# Substitutions in a minibinder against a bacterial EthD family reductase

Target sequence: MIRVLTLYPSKEGSKFNFDYYINKHMKLVRDRLGDSLLKDEVDQGLGTIEPGTPAPFQVVCHMWFNSMDEMRESMGTHGPELVADIPNYTDIVPVSQVSEISVS

Starting binder, 79 residues: MRETLASIRRKFGGKAAIYLILMYLLFAVLNDNISKEDVDLAERVAKALKEEGKGAPNQAEIDALADAVLAEVEAKRAQ

Modelled complex:
Amino acid sequence: MIRVLTLYPSKEGSKFNFDYYINKHMKLVRDRLGDSLLKDEVDQGLGTIEPGTPAPFQVVCHMWFNSMDEMRESMGTHGPELVADIPNYTDIVPVSQVSEISVS
Amino acid sequence: MRETLASIRRKFGGKAAIYLILMYLLFAVLNDNISKEDVDLAERVAKALKEEGKGAPNQAEIDALADAVLAEVEAKRAQ
């Protein structure tokens, strides 16, 4: 099972329209990826384990796929439209990581 | 494709847009229905962005993503 993380770094002066993200962008994601997307979660950063320290990522999206091949096929079909929507909600360049889930 | 690239450049500006454009191109080349014209454009843009990304703090990530795009272009043309 594969997890795709999309991490939006906390950056002073950056813009992130969270209402658009959860109501428009993530709806678009679910609508396009369909059954290939097993689950998704969106986090808003609260901080680090050290009190008073700002979160390094203000928003994190988690997406689950059955396999690398299924993820690549679905993202090849729909990814261009999803990436093109990013400017509509943020000026932050997201960081992406694809991981194999070894323990769950 | 050209419209999306211009939009990303306008909103992000400069070197900040490089990684996002390369991610867009990677997914576009993975699409089975991509046109030959867009494959050629993706190749040209990926090569130019790799050069533009030299000296950036995230150069290694830019290089890896640009190389991934170019590898998929080669794979697409061999089909």
């Amino acid at each position: 099972m594969i997890r795709v993380l999309t991490l939006y770094p906390s950056k002073e002066g950056s813009k992130f329209n969270f209402d658009y993200y959860i109501n428009k962008h993530m709806k678009l994601v679910r609508d396009r990826l369909g059954d290939s997307l097993l689950k998704d979660e969106v986090d808003q950063g609260l901080g680090t384990i050290e009190p008073g320290t700002p979160a390094p990522f203000q928003v994190v999206c988690h997406m689950w796929f059955n396999s690398m091949d299924e993820m690549r096929e679905s993202m090849g079909t729909h990814g261009p439209e999803l990436v093109a929507d990013i400017p509509n909600y943020t000026d932050i360049v997201p960081v992406s990581q694809v991981s194999e889930i070894s323990v769950s | 494709m050209r419209e999306t690239l211009a939009s990303i450049r306008r909103k992000f500006g400069g070197k900040a847009a490089i990684y996002l454009i390369l991610m867009y191109l990677l997914f576009a080349v993975l699409n089975d229905n991509i046109s030959k014209e867009d494959v050629d454009l993706a190749e040209r843009v990926a090569k130019a962005l790799k050069e533009e990304g030299k000296g950036a703090p995230n150069q290694a990530e830019i290089d890896a993503l640009a190389d991934a795009v170019l590898a998929e272009v080669e794979a697409k043309r061999a089909q």

The site on the reductase comprises helical residues from R72 to N88 and loop residues from T90 to P94. All structures and binding outcomes here are computed, and none comes from an experiment. Each mutant is made from, and compared with, the best design so far, called the template.

## Y19M

What happens when methionine replaces this tyrosine in binder helix 2?

Prediction: Y19M is expected to enhance affinity and is carried forward. Both side chains rest against target V93, where flexible methionine may fit more easily. Binder K11 gains a hydrogen bond to target N88, while binder T4 and M23 lose contact with target A84 and V83, respectively.

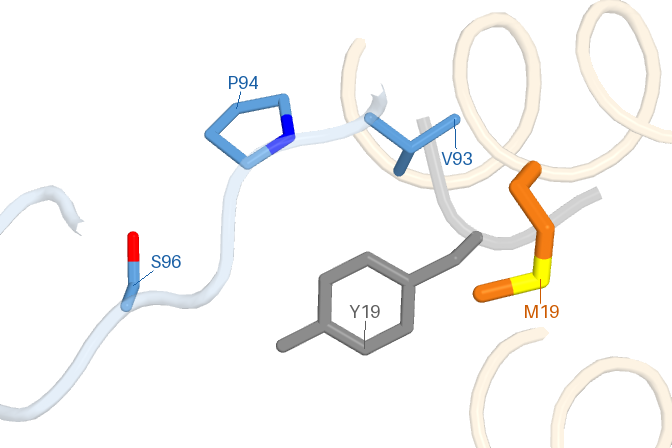
Y19M beside target V93, P94 and S96, with the old side chain gray, the new one orange and target residues blue. Dashes in these pictures mark polar contacts in a single prediction; a bond that most other predictions lack is treated as absent in the text.

## L20V, M23V and L30Q

How does helix 2 respond to two valines and a glutamine?

Prediction: This mutant is predicted to bind far more weakly, so the template stays. Binder L20 originally covers target V83, I86 and P87, binder M23 meets target P94, and binder L30 grazes target R72 and G76. The mutant cannot be placed reliably. Shorter side chains may leave hydrophobic surface uncovered, but no single substitution can be blamed.

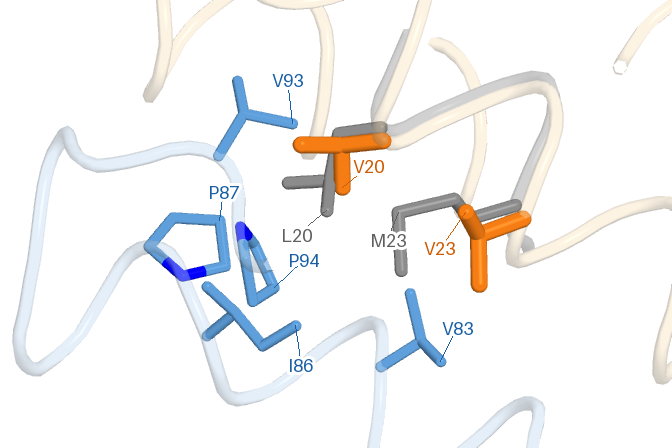
L20V and M23V with target V83, I86, P87, V93 and P94.

## A16K

What does lysine do in place of this helix 2 alanine?

Prediction: Tighter binding is expected, and A16K joins the template. Alanine only brushes target V93, whereas lysine lies against it and hydrogen-bonds to the backbone of target D91. Its long hydrocarbon stem and polar tip plausibly suit this mixed surface.

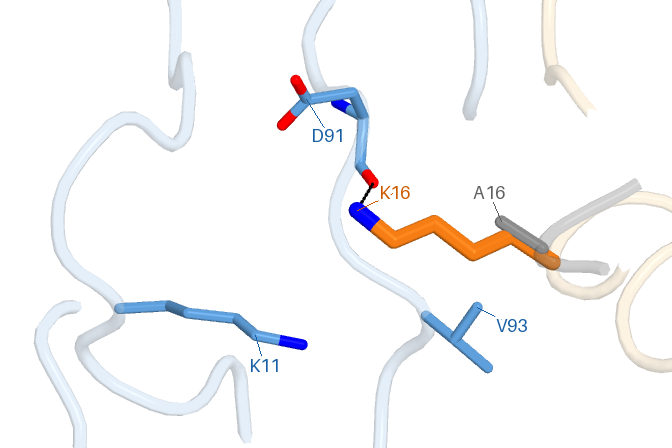
A16K with target K11, D91 and V93.

## F12P

What if proline enters the loop after helix 1?

Prediction: F12P is expected to reduce affinity and is dropped. Phenylalanine spreads across target I86, P87, D91, I92 and V93, while proline makes no lasting contact, probably for lack of reach. The salt bridge from binder E72 to target R72 also disappears.

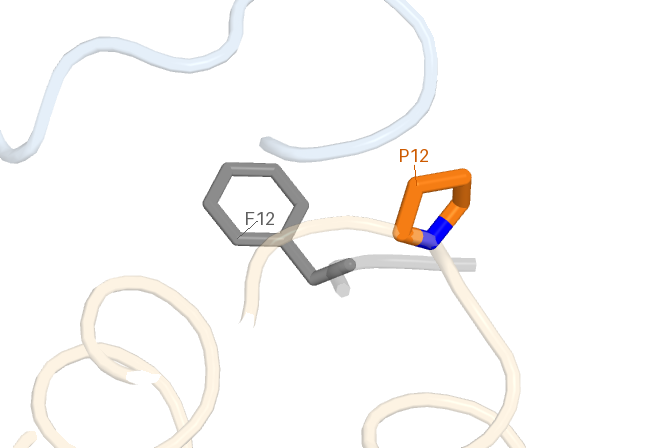
F12P, with the old binder laid onto the new pose.

## F27N

How does a small amide compare with this helix 2 ring?

Prediction: The F27N mutant is predicted to bind more weakly, so phenylalanine stays. The ring touches target M75, G79, P80 and V83, but asparagine keeps only G79 and P80, suggesting that the patch favors nonpolar bulk. Binder E72 also loses its salt bridge, and binder D32 comes near the like charge of target E73.

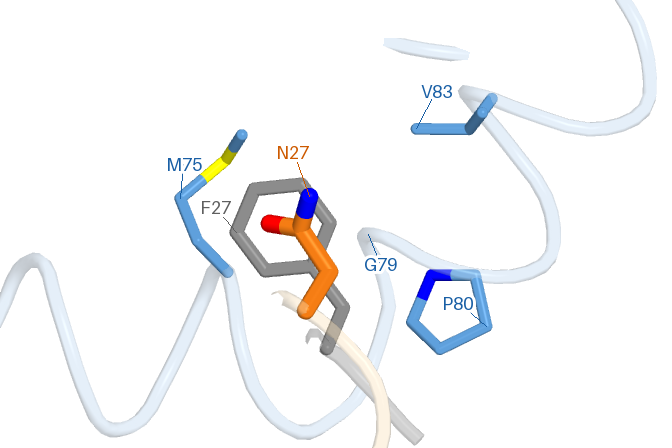
F27N with target M75, G79, P80 and V83.

## N31E

What follows from glutamate in the loop after helix 2?

Prediction: N31E is expected to reduce affinity sharply and is set aside. Asparagine sits against target G76, whereas glutamate merely skims G76 and T77, and binder E72 loses its salt bridge. A longer, charged side chain may fit poorly so near the target backbone.

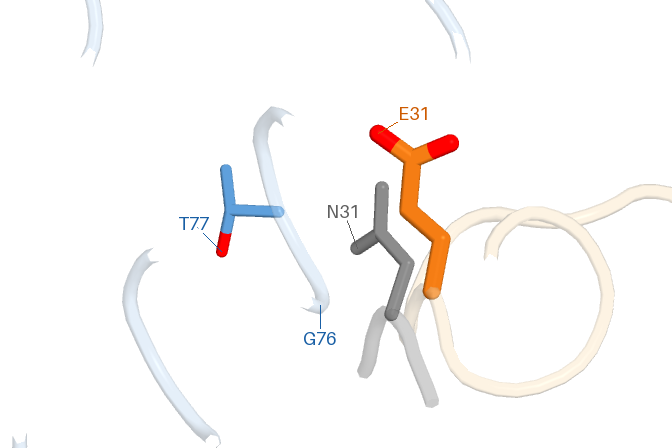
N31E with target G76 and T77.

## T4V and F12L

What comes of valine in helix 1 together with leucine in the following loop?

Prediction: The pair is expected to enhance affinity, and both are kept. Either residue at position 4 only grazes target A84. Leucine retains target P87 and D91 from phenylalanine's broader footprint. Binder K16 gains a salt bridge to target D91 as binder E72 loses its own. The new bridge may help, but neither substitution is tested alone.

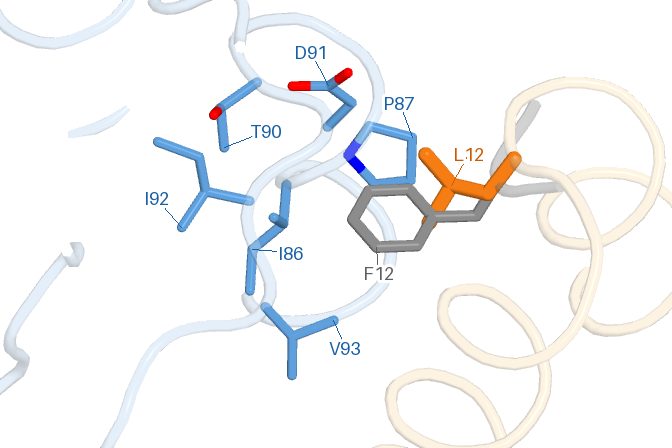
F12L with target I86, P87 and T90 through V93.

## K16H and N31D

How do histidine in helix 2 and aspartate in the next loop fare?

Prediction: Weaker binding is expected, and neither is kept. Histidine gives up lysine's salt bridge to target D91 and scarcely reaches target V93, while aspartate still meets target G76. The lost bridge is a plausible cause, though the added negative charge could also matter.

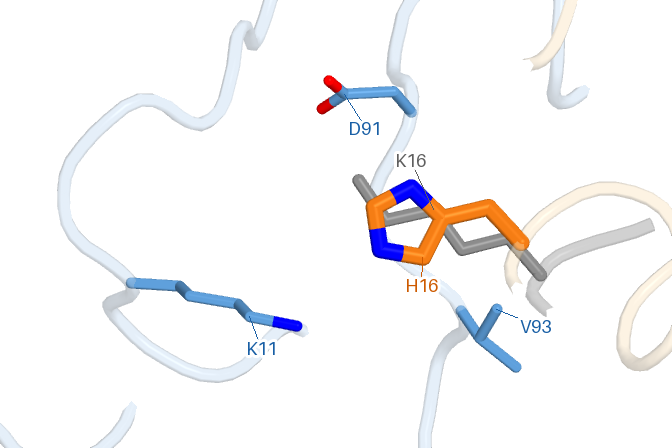
K16H with target K11, D91 and V93.

## K11Y and L20E

What about tyrosine in helix 1 with glutamate in helix 2?

Prediction: This mutant is predicted to bind much more weakly and is discarded. In the template, binder K11 touches target P87 and hydrogen-bonds to target N88, while binder L20 covers target V83, I86 and P87. No dependable pose emerges for the mutant. Burying a charge on that nonpolar patch is probably costly, but K11Y may contribute.

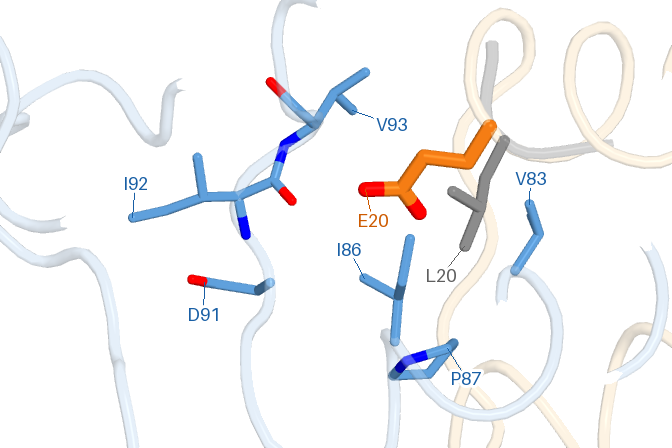
L20E laid onto the earlier design's pose, with target V83, I86, P87 and D91 through V93.

## D32K

Does reversing a charge in the loop after helix 2 matter?

Prediction: D32K leaves expected affinity about the same, and the template is unchanged. Aspartate has no stable partner, whereas lysine forms a salt bridge with target E73. Binder K16 loses contact with target V93, which may offset any gain.

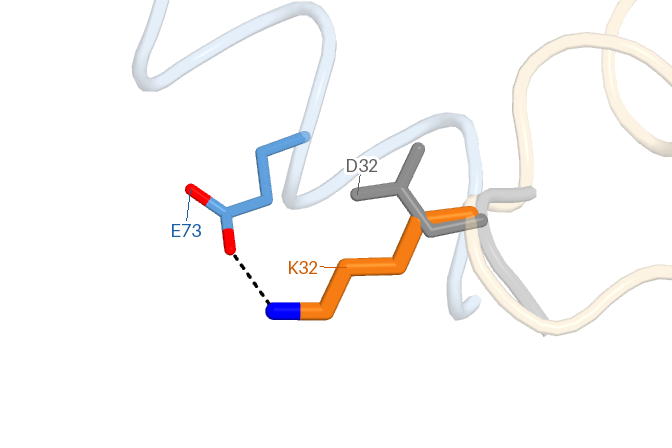
D32K with target E73.

## L26Y

What changes when this helix 2 leucine becomes tyrosine?

Prediction: The L26Y mutant is predicted to bind more tightly and becomes the template. Leucine makes no persistent target contact, but tyrosine hydrogen-bonds to target R72. Binder E72 regains its salt bridge with that arginine, suggesting that tyrosine helps position it.

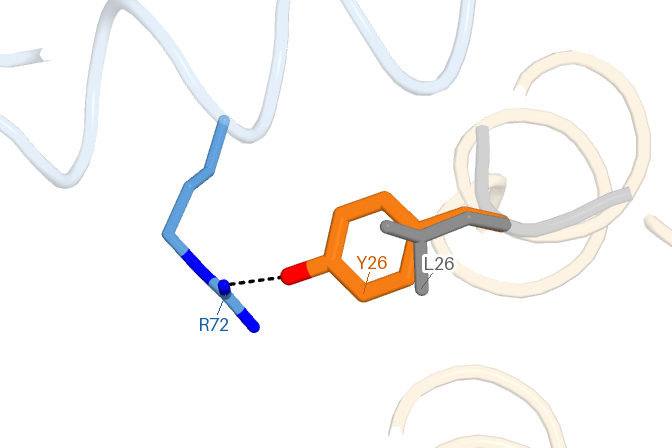
L26Y with target R72.

## N31A

What if loop position 31 is trimmed to alanine?

Prediction: N31A is expected to reduce affinity and is not adopted. Alanine hardly reaches target G76, where asparagine rests, and binder Y26 loses its hydrogen bond to target R72. Asparagine may help seat this end of the binder.

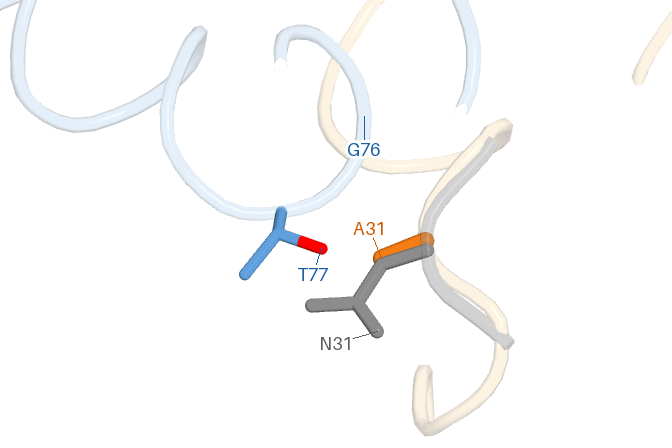
N31A with target G76 and T77.

## N31R

How does arginine behave at the same position?

Prediction: With N31R, weaker binding is predicted, so asparagine remains. Arginine trades target G76 for P80, and binder Y26 again loses its hydrogen bond. The site seems to prefer a compact, neutral amide.

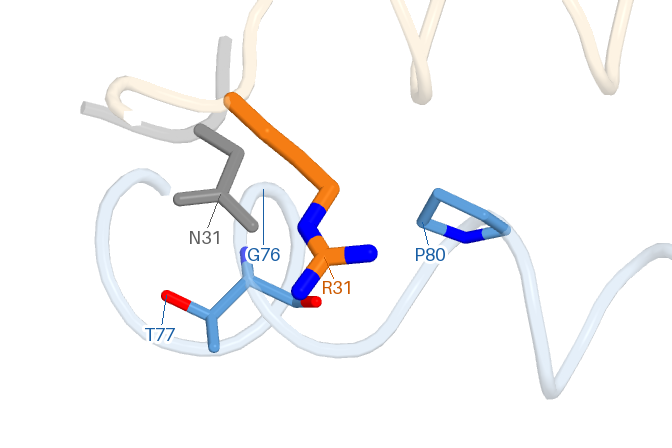
N31R with target G76, T77 and P80.

## K16E and V39L

What results from a charge reversal in helix 2 plus leucine in helix 3?

Prediction: Affinity is expected to hold about level, and neither substitution is retained. Glutamate keeps the contact with target V93 and swaps lysine's salt bridge to target D91 for one to target K11, perhaps an even exchange. Position 39 has no regular target contact in either form.

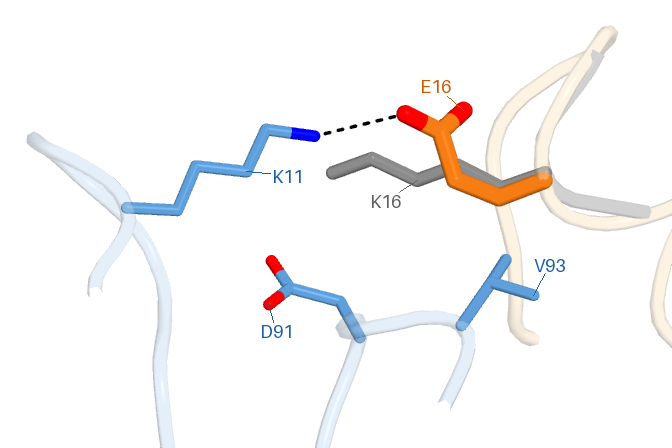
K16E with target K11, D91 and V93.

## V4T, L5M and D32K

How do two helix 1 substitutions combine with lysine at loop position 32?

Prediction: Together they are expected to enhance affinity, and all enter the template. The restored threonine, like valine, only brushes target A84, and neither residue at position 5 engages the target. Lysine adds a salt bridge to target E73. Since D32K alone makes little difference on an earlier template, the contacts do not fully explain the gain.

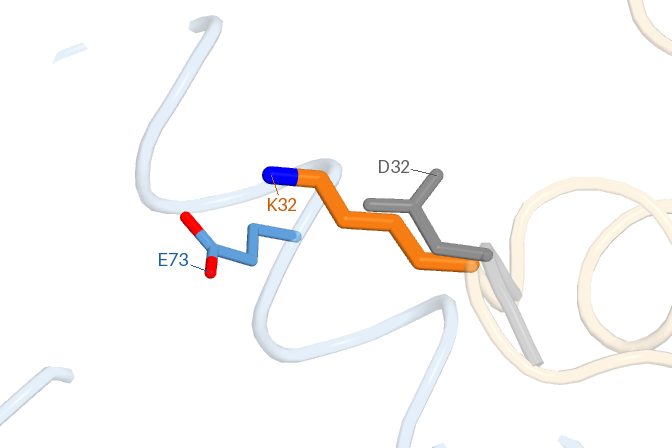
D32K with target E73.

## L12K

What does lysine do in place of the loop leucine?

Prediction: The L12K mutant is predicted to bind more weakly, so leucine stays. Lysine keeps the contacts with target P87 and D91 and adds hydrogen bonds to the backbone of target T90, D91 and I92, while binder K16 slips off target V93. Stripping water from the new charge may cost more than those bonds return.

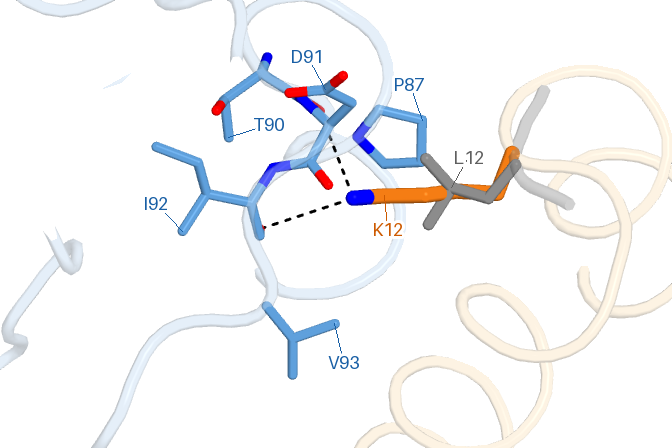
L12K with target P87 and T90 through V93.

## The final template

The best design is the V4T, L5M and D32K mutant. It differs from the start by L5M, F12L, A16K, Y19M, L26Y and D32K, and is predicted to bind far more tightly, with a confidently modelled interface.

Final sequence: MRETMASIRRKLGGKKAIMLILMYLYFAVLNKNISKEDVDLAERVAKALKEEGKGAPNQAEIDALADAVLAEVEAKRAQ

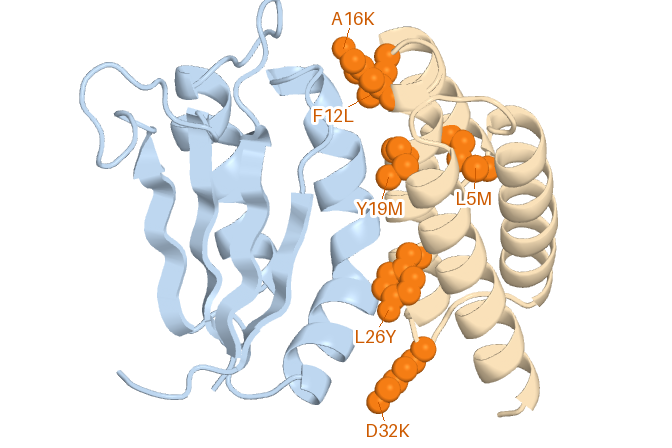
The final complex, with the target pale blue, the binder pale orange and side chains that differ from the start as orange spheres.

## What does this target want from a binder?

The predictions favor a hydrophobic center. Binder F27 and Y24 cover the area around target P80 and V83, binder L20 and L12 meet target P87, and binder M19 and M23 rest on target V93 and P94.

Around that center they favor long side chains with polar tips: binder K11 for target N88, binder K16 for target D91, and binder Y26 and E72 for target R72. Glutamate also appears tolerated at position 16, and binder K32 pairs with target E73 without a clear benefit alone. Against target G76, asparagine is the preferred residue among those tried at position 31.

The predictions disfavor proline or lysine at binder position 12, asparagine at 27, and glutamate, alanine or arginine at 31. Shortening binder L20 and M23 or putting a charge at 20 also looks risky, although that evidence comes only from combined substitutions.